The target is YddM, a putative helix-turn-helix transcriptional regulator. The site spans parts of its helices and a connecting loop, and the binder is a nanobody. The structures and binding effects described here are all computed predictions, and none is an experimental finding.

Target sequence: MNMYNPAHPGEVLREWLPEGMRIEQAAKELHISRTTLSKVLNAKSGLTATMALRLSAWLGTSPDLWLGMQLQWELRQAKKKRLPTIKPLKRQAASIA

Starting nanobody: QVKLEESGGGLVQAGGSLRLSCAASGSIFNLFSIGWFRQAPGKEREFVADIRTFNGRTYYADSVKGRFTIYRDNYKNTVYLQMNSLKPEDTAVYYCNAETLRSDYDYWGQGTQVTVSS

A model of the two together, with the target as the first chain:
Amino acid sequence: MNMYNPAHPGEVLREWLPEGMRIEQAAKELHISRTTLSKVLNAKSGLTATMALRLSAWLGTSPDLWLGMQLQWELRQAKKKRLPTIKPLKRQAASIA
Amino acid sequence: QVKLEESGGGLVQAGGSLRLSCAASGSIFNLFSIGWFRQAPGKEREFVADIRTFNGRTYYADSVKGRFTIYRDNYKNTVYLQMNSLKPEDTAVYYCNAETLRSDYDYWGQGTQVTVSS
């Protein structure tokens, strides 16, 4: 995964779906709706913690894998938006030598 | 809205070949897969082959492996099923199917008849 252009977890999930696996069957095995799974695969929806647990149990990963991808992707999206300039908090410590 | 139009069906003798085409139009940006199912009279519709649009990987039912080849054209609007070494048990209506990421259901074509005579 490229830290400067992180993949959405749904893009990774597309690559990890078993060969021949239909979307509807994957949704059944994850105990979610077809629509919920499709939104994740289409990169239209982020993963919830519950979804990360389901994916990790299903695919044999840690939930941290999925949530970490989500975090990096969300940070990248936020950086694309225009934000006001926020100055660092300035605090002069009193020094007594 | 995805529209699928099959063509290329017909009557062929056992051992012969046919090529089916499925032209996809409409909101095709979010297709996950395009492929083929078939249904013989009195039987349930069964999977034949598909191709995943984002990476080009193909998958085949065991009954057609080595005889059928699915591929798409260079412009990626049409998916073909090359059917070789046809057998009478391949006789069926063949349906194009597309899995999409924009809805909660698949899209289906109207079907094209393939008849393999002995």

In the starting model, the nanobody's CDR1 loop rests against target R14, L17 and I23. CDR2 follows the target from R14 to M21, while CDR3 meets R22, I23 and the helical residues R34, S38, L41 and N42. Residues are numbered sequentially along each chain, not by an antibody scheme. Every mutation is in the nanobody, and each candidate is made from the running best and compared with it.

In CDR2, R57 grazes target E15 and T58 grazes target E19. What does R57Y/T58S do?

Prediction: The pair is expected to reduce affinity greatly, so the starting design remains the running best. The candidate has no reliable placement on the target, which leaves its contacts unknown. Losing a positive charge near two glutamates is a plausible cause, but the two mutations are not tested apart.

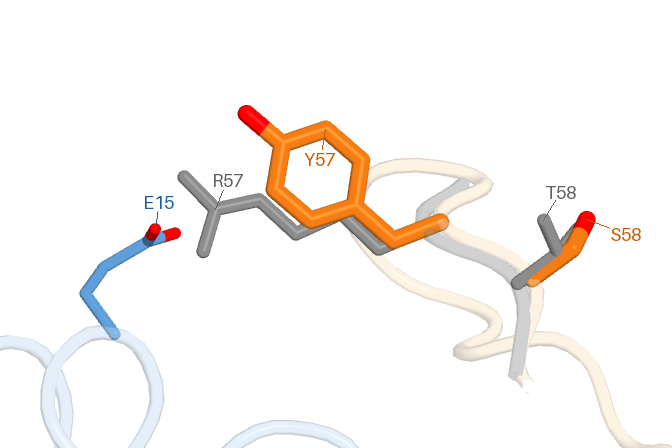
R57Y/T58S is overlaid on the earlier design's pose near target E15, with old side chains in gray, new ones in orange and target residues in blue. Here and below, any dashes link polar atoms that lie close in one sampled model; the discussion ignores those that don't recur across predictions.

F32 in CDR1 nestles against target R14, L17 and I23, and F54 in CDR2 lies against R14 and E15. How does F32P/F54E fare?

Prediction: Expected affinity falls steeply, and no dependable complex emerges. Proline may fill the nonpolar patch poorly, and glutamate may be repelled by target E15. Either could account for the loss.

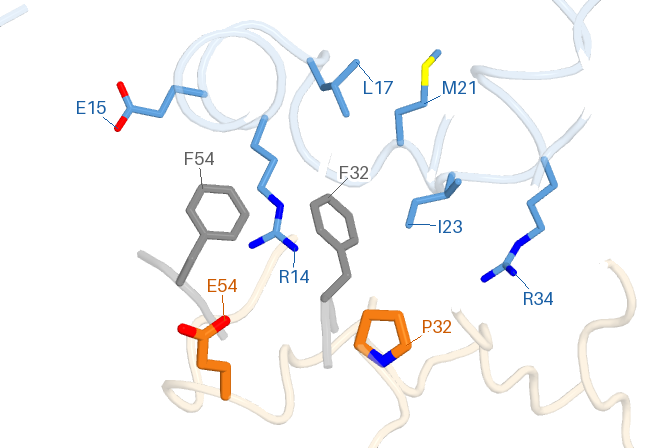
F32P/F54E is shown with target residues including R14, E15, L17 and I23.

S103 in CDR3 makes only glancing contact with target R34 and S38. What follows from S103R?

Prediction: This mutation is expected to reduce affinity sharply, and the binding geometry becomes uncertain. The likely difficulty is a long, positive side chain beside target R34, which is itself positive and forms a salt bridge with binder D106.

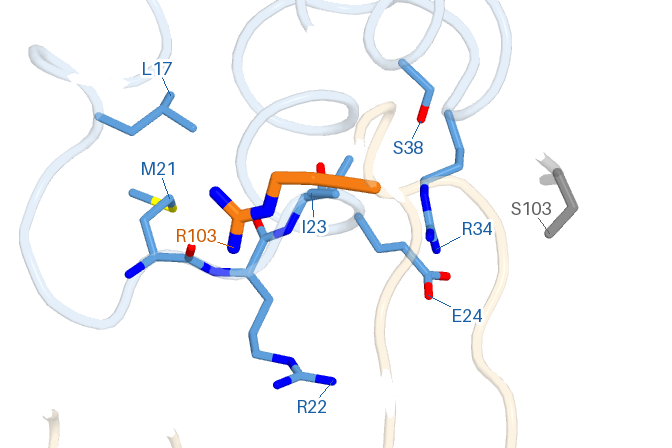
S103R is superimposed on the earlier pose, with target R22, R34 and S38 among the residues drawn.

Y59 in CDR2 covers target loop residues E19 and G20, while L101 in CDR3 sits against target S38, L41 and N42. What happens with Y59F/L101E?

Prediction: A large reduction in affinity is expected, with no trustworthy view of the new contacts. Glutamate would probably pay a price for shedding water where leucine fits against the helix, although the lost tyrosine hydroxyl could also matter.

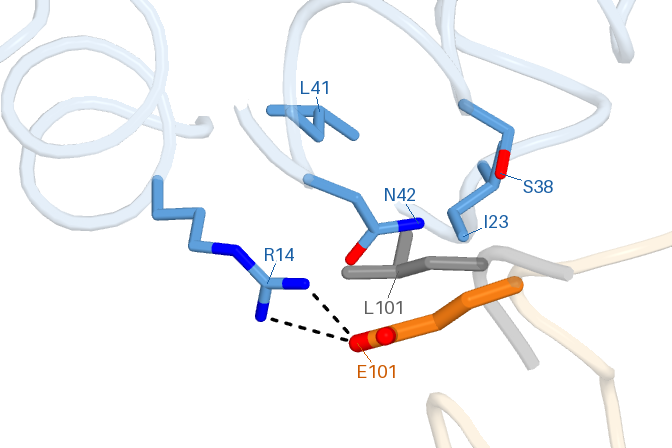
L101E appears with target R14, I23, S38, L41 and N42.

N55 in CDR2 just brushes target E15. How does N55R affect binding?

Prediction: It is expected to reduce affinity. An arginine near a glutamate suggests a salt bridge, but the model settles on no arrangement that would show one. Perhaps this turn of CDR2 depends on the particular shape and hydrogen bonding of asparagine.

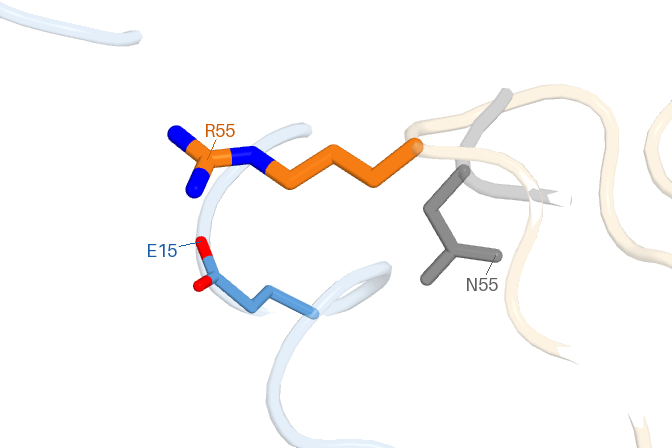
N55R is drawn beside target E15.

D104 in CDR3 lies at the fringe of the site, lightly touching target R34 and T35. What is the effect of D104T?

Prediction: The mutation is expected to reduce affinity by a wide margin, and the nanobody cannot be positioned with any certainty. Charges act over a distance, so the aspartate may attract target R34 despite making little direct contact.

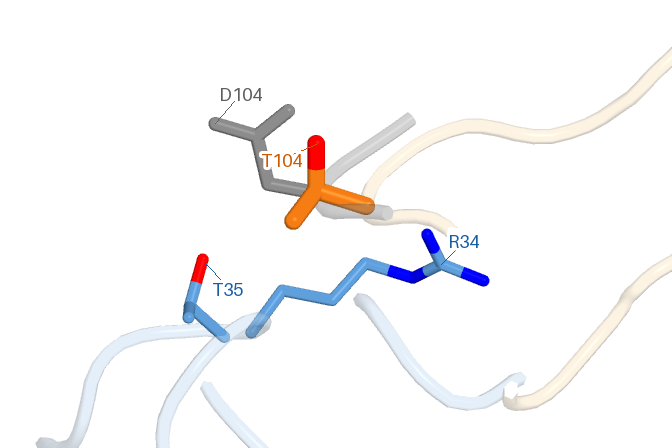
D104T is shown next to target R34 and T35.

Binder F32 contacts target R14, L17 and I23, and binder F54 contacts R14 and E15. What if both rings give way to polar side chains in F32Q/F54K?

Prediction: Much lower affinity is expected, and the complex is poorly defined. Glutamine may be too polar for target L17 and I23, and lysine brings a positive charge close to R14. Their separate effects are unknown.

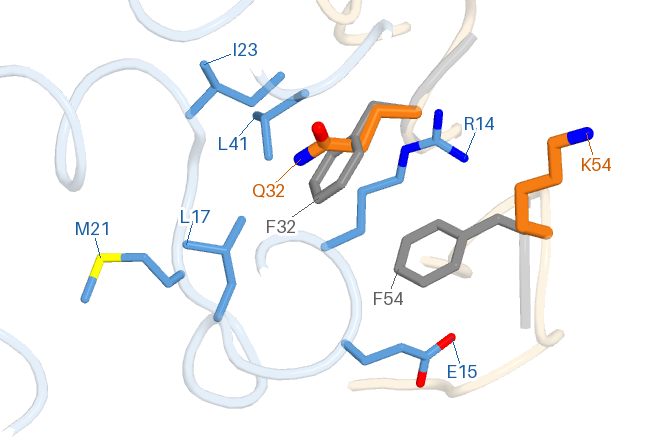
F32Q/F54K is laid over the earlier pose among target residues including R14, E15, L17 and I23.

Suppose only F54 changes, the ring that leans on target R14 and E15. How does F54W compare with the running best?

Prediction: Although the side chain stays aromatic, it is expected to reduce affinity strongly. No reliable contacts can be read from this candidate, but a reasonable inference is that the larger indole does not fit the available space.

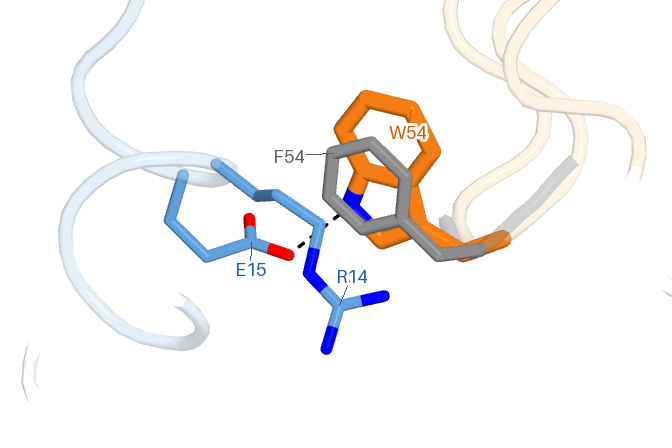
F54W is pictured with target R14 and E15.

Binder R57 has only marginal contact with target E15. What does the nonpolar replacement R57L bring?

Prediction: Expected affinity drops a long way, with no clear docking arrangement. Both candidates that remove this arginine fare badly, which suggests that its charge or hydrogen bonding is useful near the target's acidic residues.

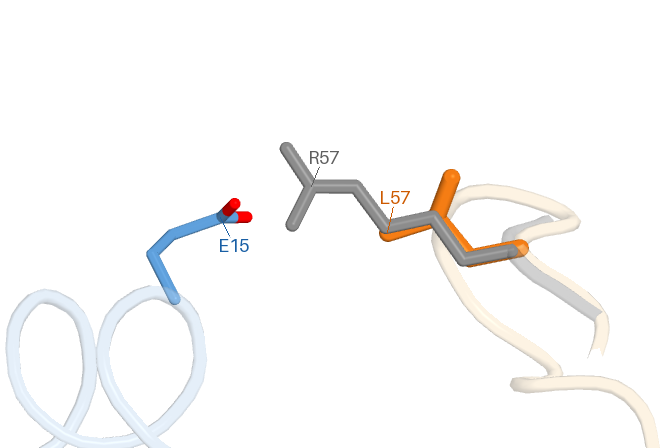
R57L is placed on the earlier pose beside target E15.

Binder F54 meets target R14 and E15, and binder L101 meets S38, L41 and N42. Where does F54L/L101P lead?

Prediction: Together they are expected to reduce affinity severely, leaving the interface unresolved. Proline could bend CDR3 and would give up the reach of leucine, but the mutation at position 54 may share the blame.

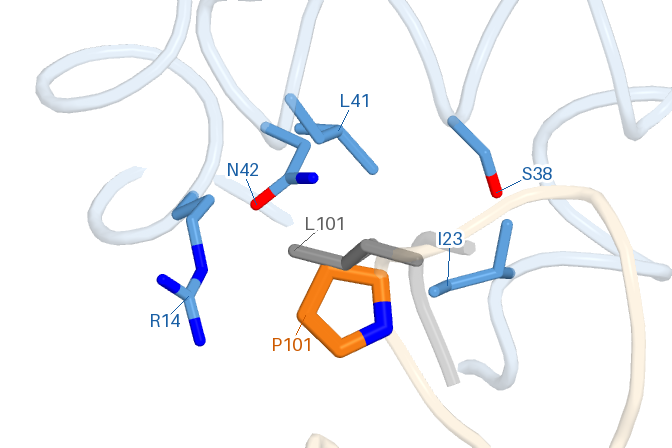
L101P is displayed with target residues including S38, L41 and N42.

Within CDR2, N55 skims target E15, and Y59 rests on target E19 and G20. What comes of N55T/Y59F?

Prediction: This candidate is expected to reduce affinity, and its position on the target is doubtful. The result fits a preference for asparagine at position 55, though a role for the Y59 hydroxyl fits too. The starting design is still the running best.

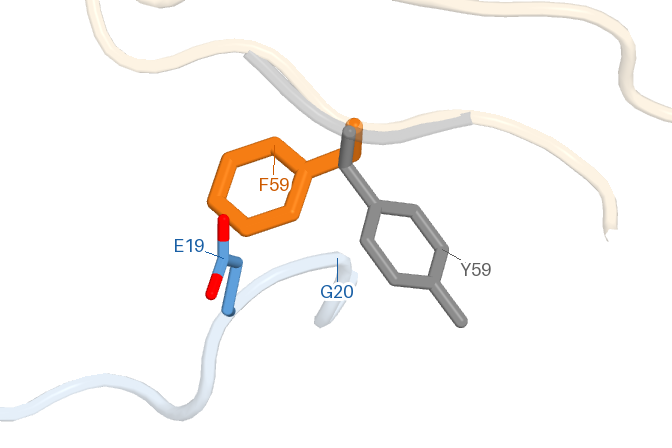
Y59F is overlaid on the earlier pose with target E19 and G20.

N30 in CDR1 only just reaches target N42, and F54 lies along target R14 and E15. How does N30D/F54N turn out?

Prediction: The pair is expected to enhance affinity and becomes the running best. N54 keeps the contact with target R14 and adds a hydrogen bond to E15, while D30 still only grazes N42. Target R14 also gains hydrogen bonds with binder T53 and the backbone of binder L31. A compact amide may let the loops settle more closely around R14, but neither mutation is tested alone, so the credit belongs to the pair.

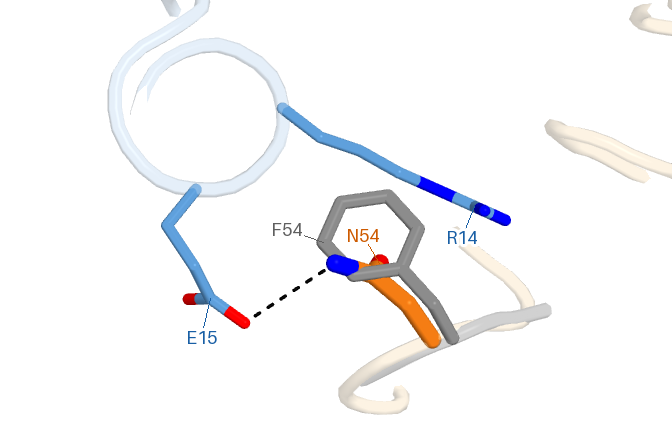
F54N is shown alongside target R14 and E15.

F29 in CDR1 makes no lasting contact with the target. With N30D/F54N in place, what does F29S do?

Prediction: It is expected to enhance affinity, and it is carried forward. S29 has no steady contact with the target either, so the contacts do not explain the gain. An indirect effect on the shape of CDR1 is possible.

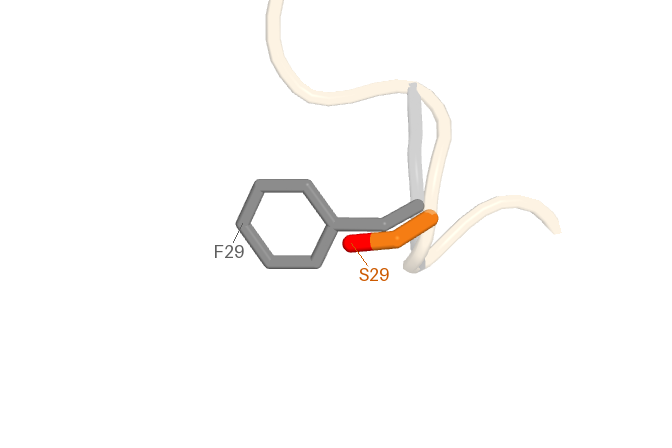
F29S is seen in close-up, with no target residue near enough to draw.

I28 in CDR1 has no consistent target partner, whereas T100 in CDR3 forms a backbone hydrogen bond to target R34. What results from I28T/T100S?

Prediction: Affinity is expected to stay about the same, and the running best is kept. T28 finds no steady partner, and S100 preserves the bond to R34, presumably because that bond does not use the side chain.

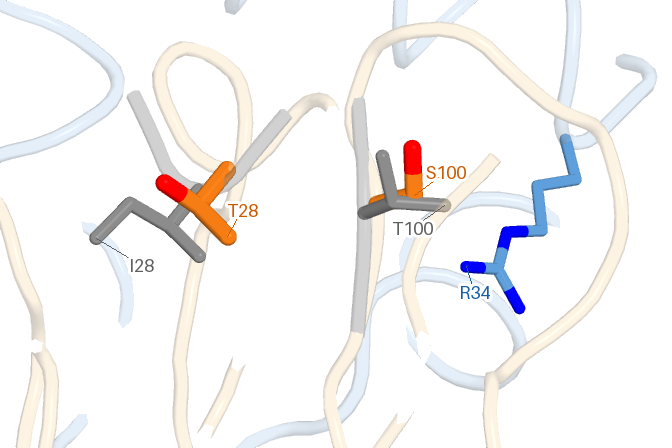
I28T/T100S is drawn with target R34.

Now take T100 by itself, with its backbone bond to target R34. How does T100S perform?

Prediction: Little change in affinity is expected, so this candidate is not adopted. The backbone bond persists, suggesting that the methyl group of threonine contributes little here.

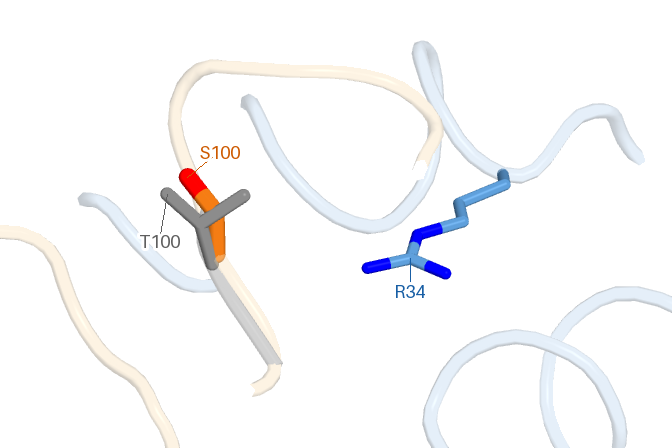
T100S appears beside target R34.

Binder F32 fits against target R14, L17 and I23, and binder Y59 lies over E19 and G20. What is the consequence of F32W/Y59D?

Prediction: The combination is expected to reduce affinity drastically and gives no credible binding mode. Tryptophan may crowd the patch that phenylalanine occupies, while aspartate removes a ring and places a negative charge near target E19. One or both may be responsible.

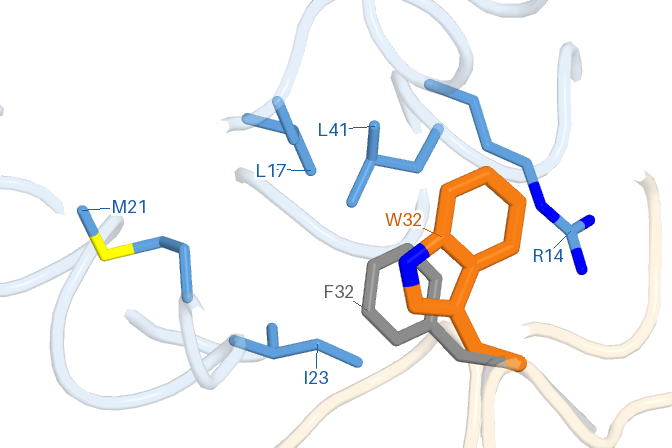
F32W is superimposed on the earlier pose with target R14, L17, M21, I23 and L41.

In the running best, T100 bonds to target R34 through its backbone, and S103 lightly touches the same arginine. What does T100S/S103D do?

Prediction: This candidate is expected to enhance affinity and takes over as the running best. S100 retains the backbone bond, and D103 still only brushes R34. Since T100S alone makes little difference, S103D is the likely source of the gain, at least alongside S100. No new salt bridge appears at position 103, but longer-range attraction to R34 would fit both this result and the loss with S103R.

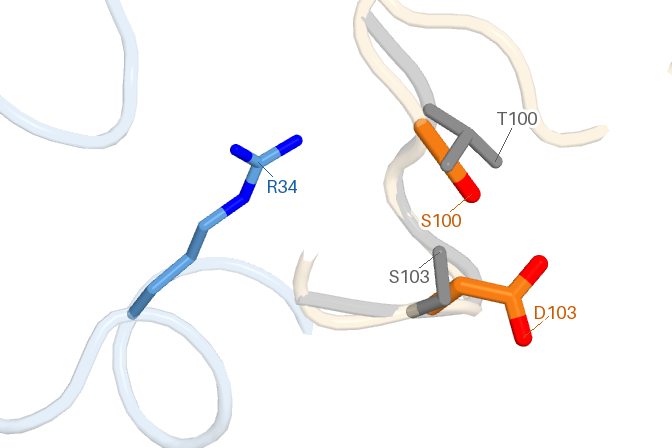
T100S/S103D is pictured with target R34.

The best design overall carries F29S/N30D/F54N/T100S/S103D. Together these mutations are expected to enhance affinity greatly over the start, and the interface is modelled with confidence.

Final nanobody: QVKLEESGGGLVQAGGSLRLSCAASGSISDLFSIGWFRQAPGKEREFVADIRTNNGRTYYADSVKGRFTIYRDNYKNTVYLQMNSLKPEDTAVYYCNAESLRDDYDYWGQGTQVTVSS

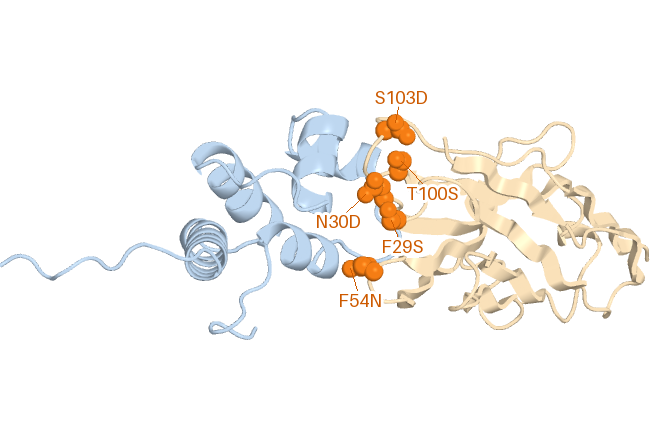
The whole final complex is shown with the target in pale blue, the binder in pale orange and the side chains that differ from the start as orange spheres.

Around the target's R22 and R34, the predictions favor an acidic CDR3. Binder E99 forms a salt bridge with R22 and a hydrogen bond to the backbone of target I23, and binder D106 pairs with both arginines. Binder N97 and framework F37 also hold R22. Aspartates at binder positions 103 and 104 appear to complement this positive surface, while position 100 works through its backbone and accepts serine or threonine.

Around target R14, E15 and E19, the predictions favor a polar CDR2. In the final model, binder T53 and the L31 backbone hydrogen bond to R14, and binder N54 and N55 to E15. Binder R57 bonds to the E15 backbone and forms a salt bridge with E19, while binder R52 grips the backbone of target L17, P18 and M21. In CDR1, serine is preferred to phenylalanine at position 29, and D30 now hydrogen bonds to target N42.

For close packing, the predictions favor keeping binder F32 against target R14, L17 and I23, Y59 over E19 and G20, and L101 against S38, L41 and N42, although these three are only ever mutated alongside another position. They argue against tryptophan at binder position 54, arginine at 55 or 103, and removal of the charge from R57 or D104, even though those two residues make little contact at the start.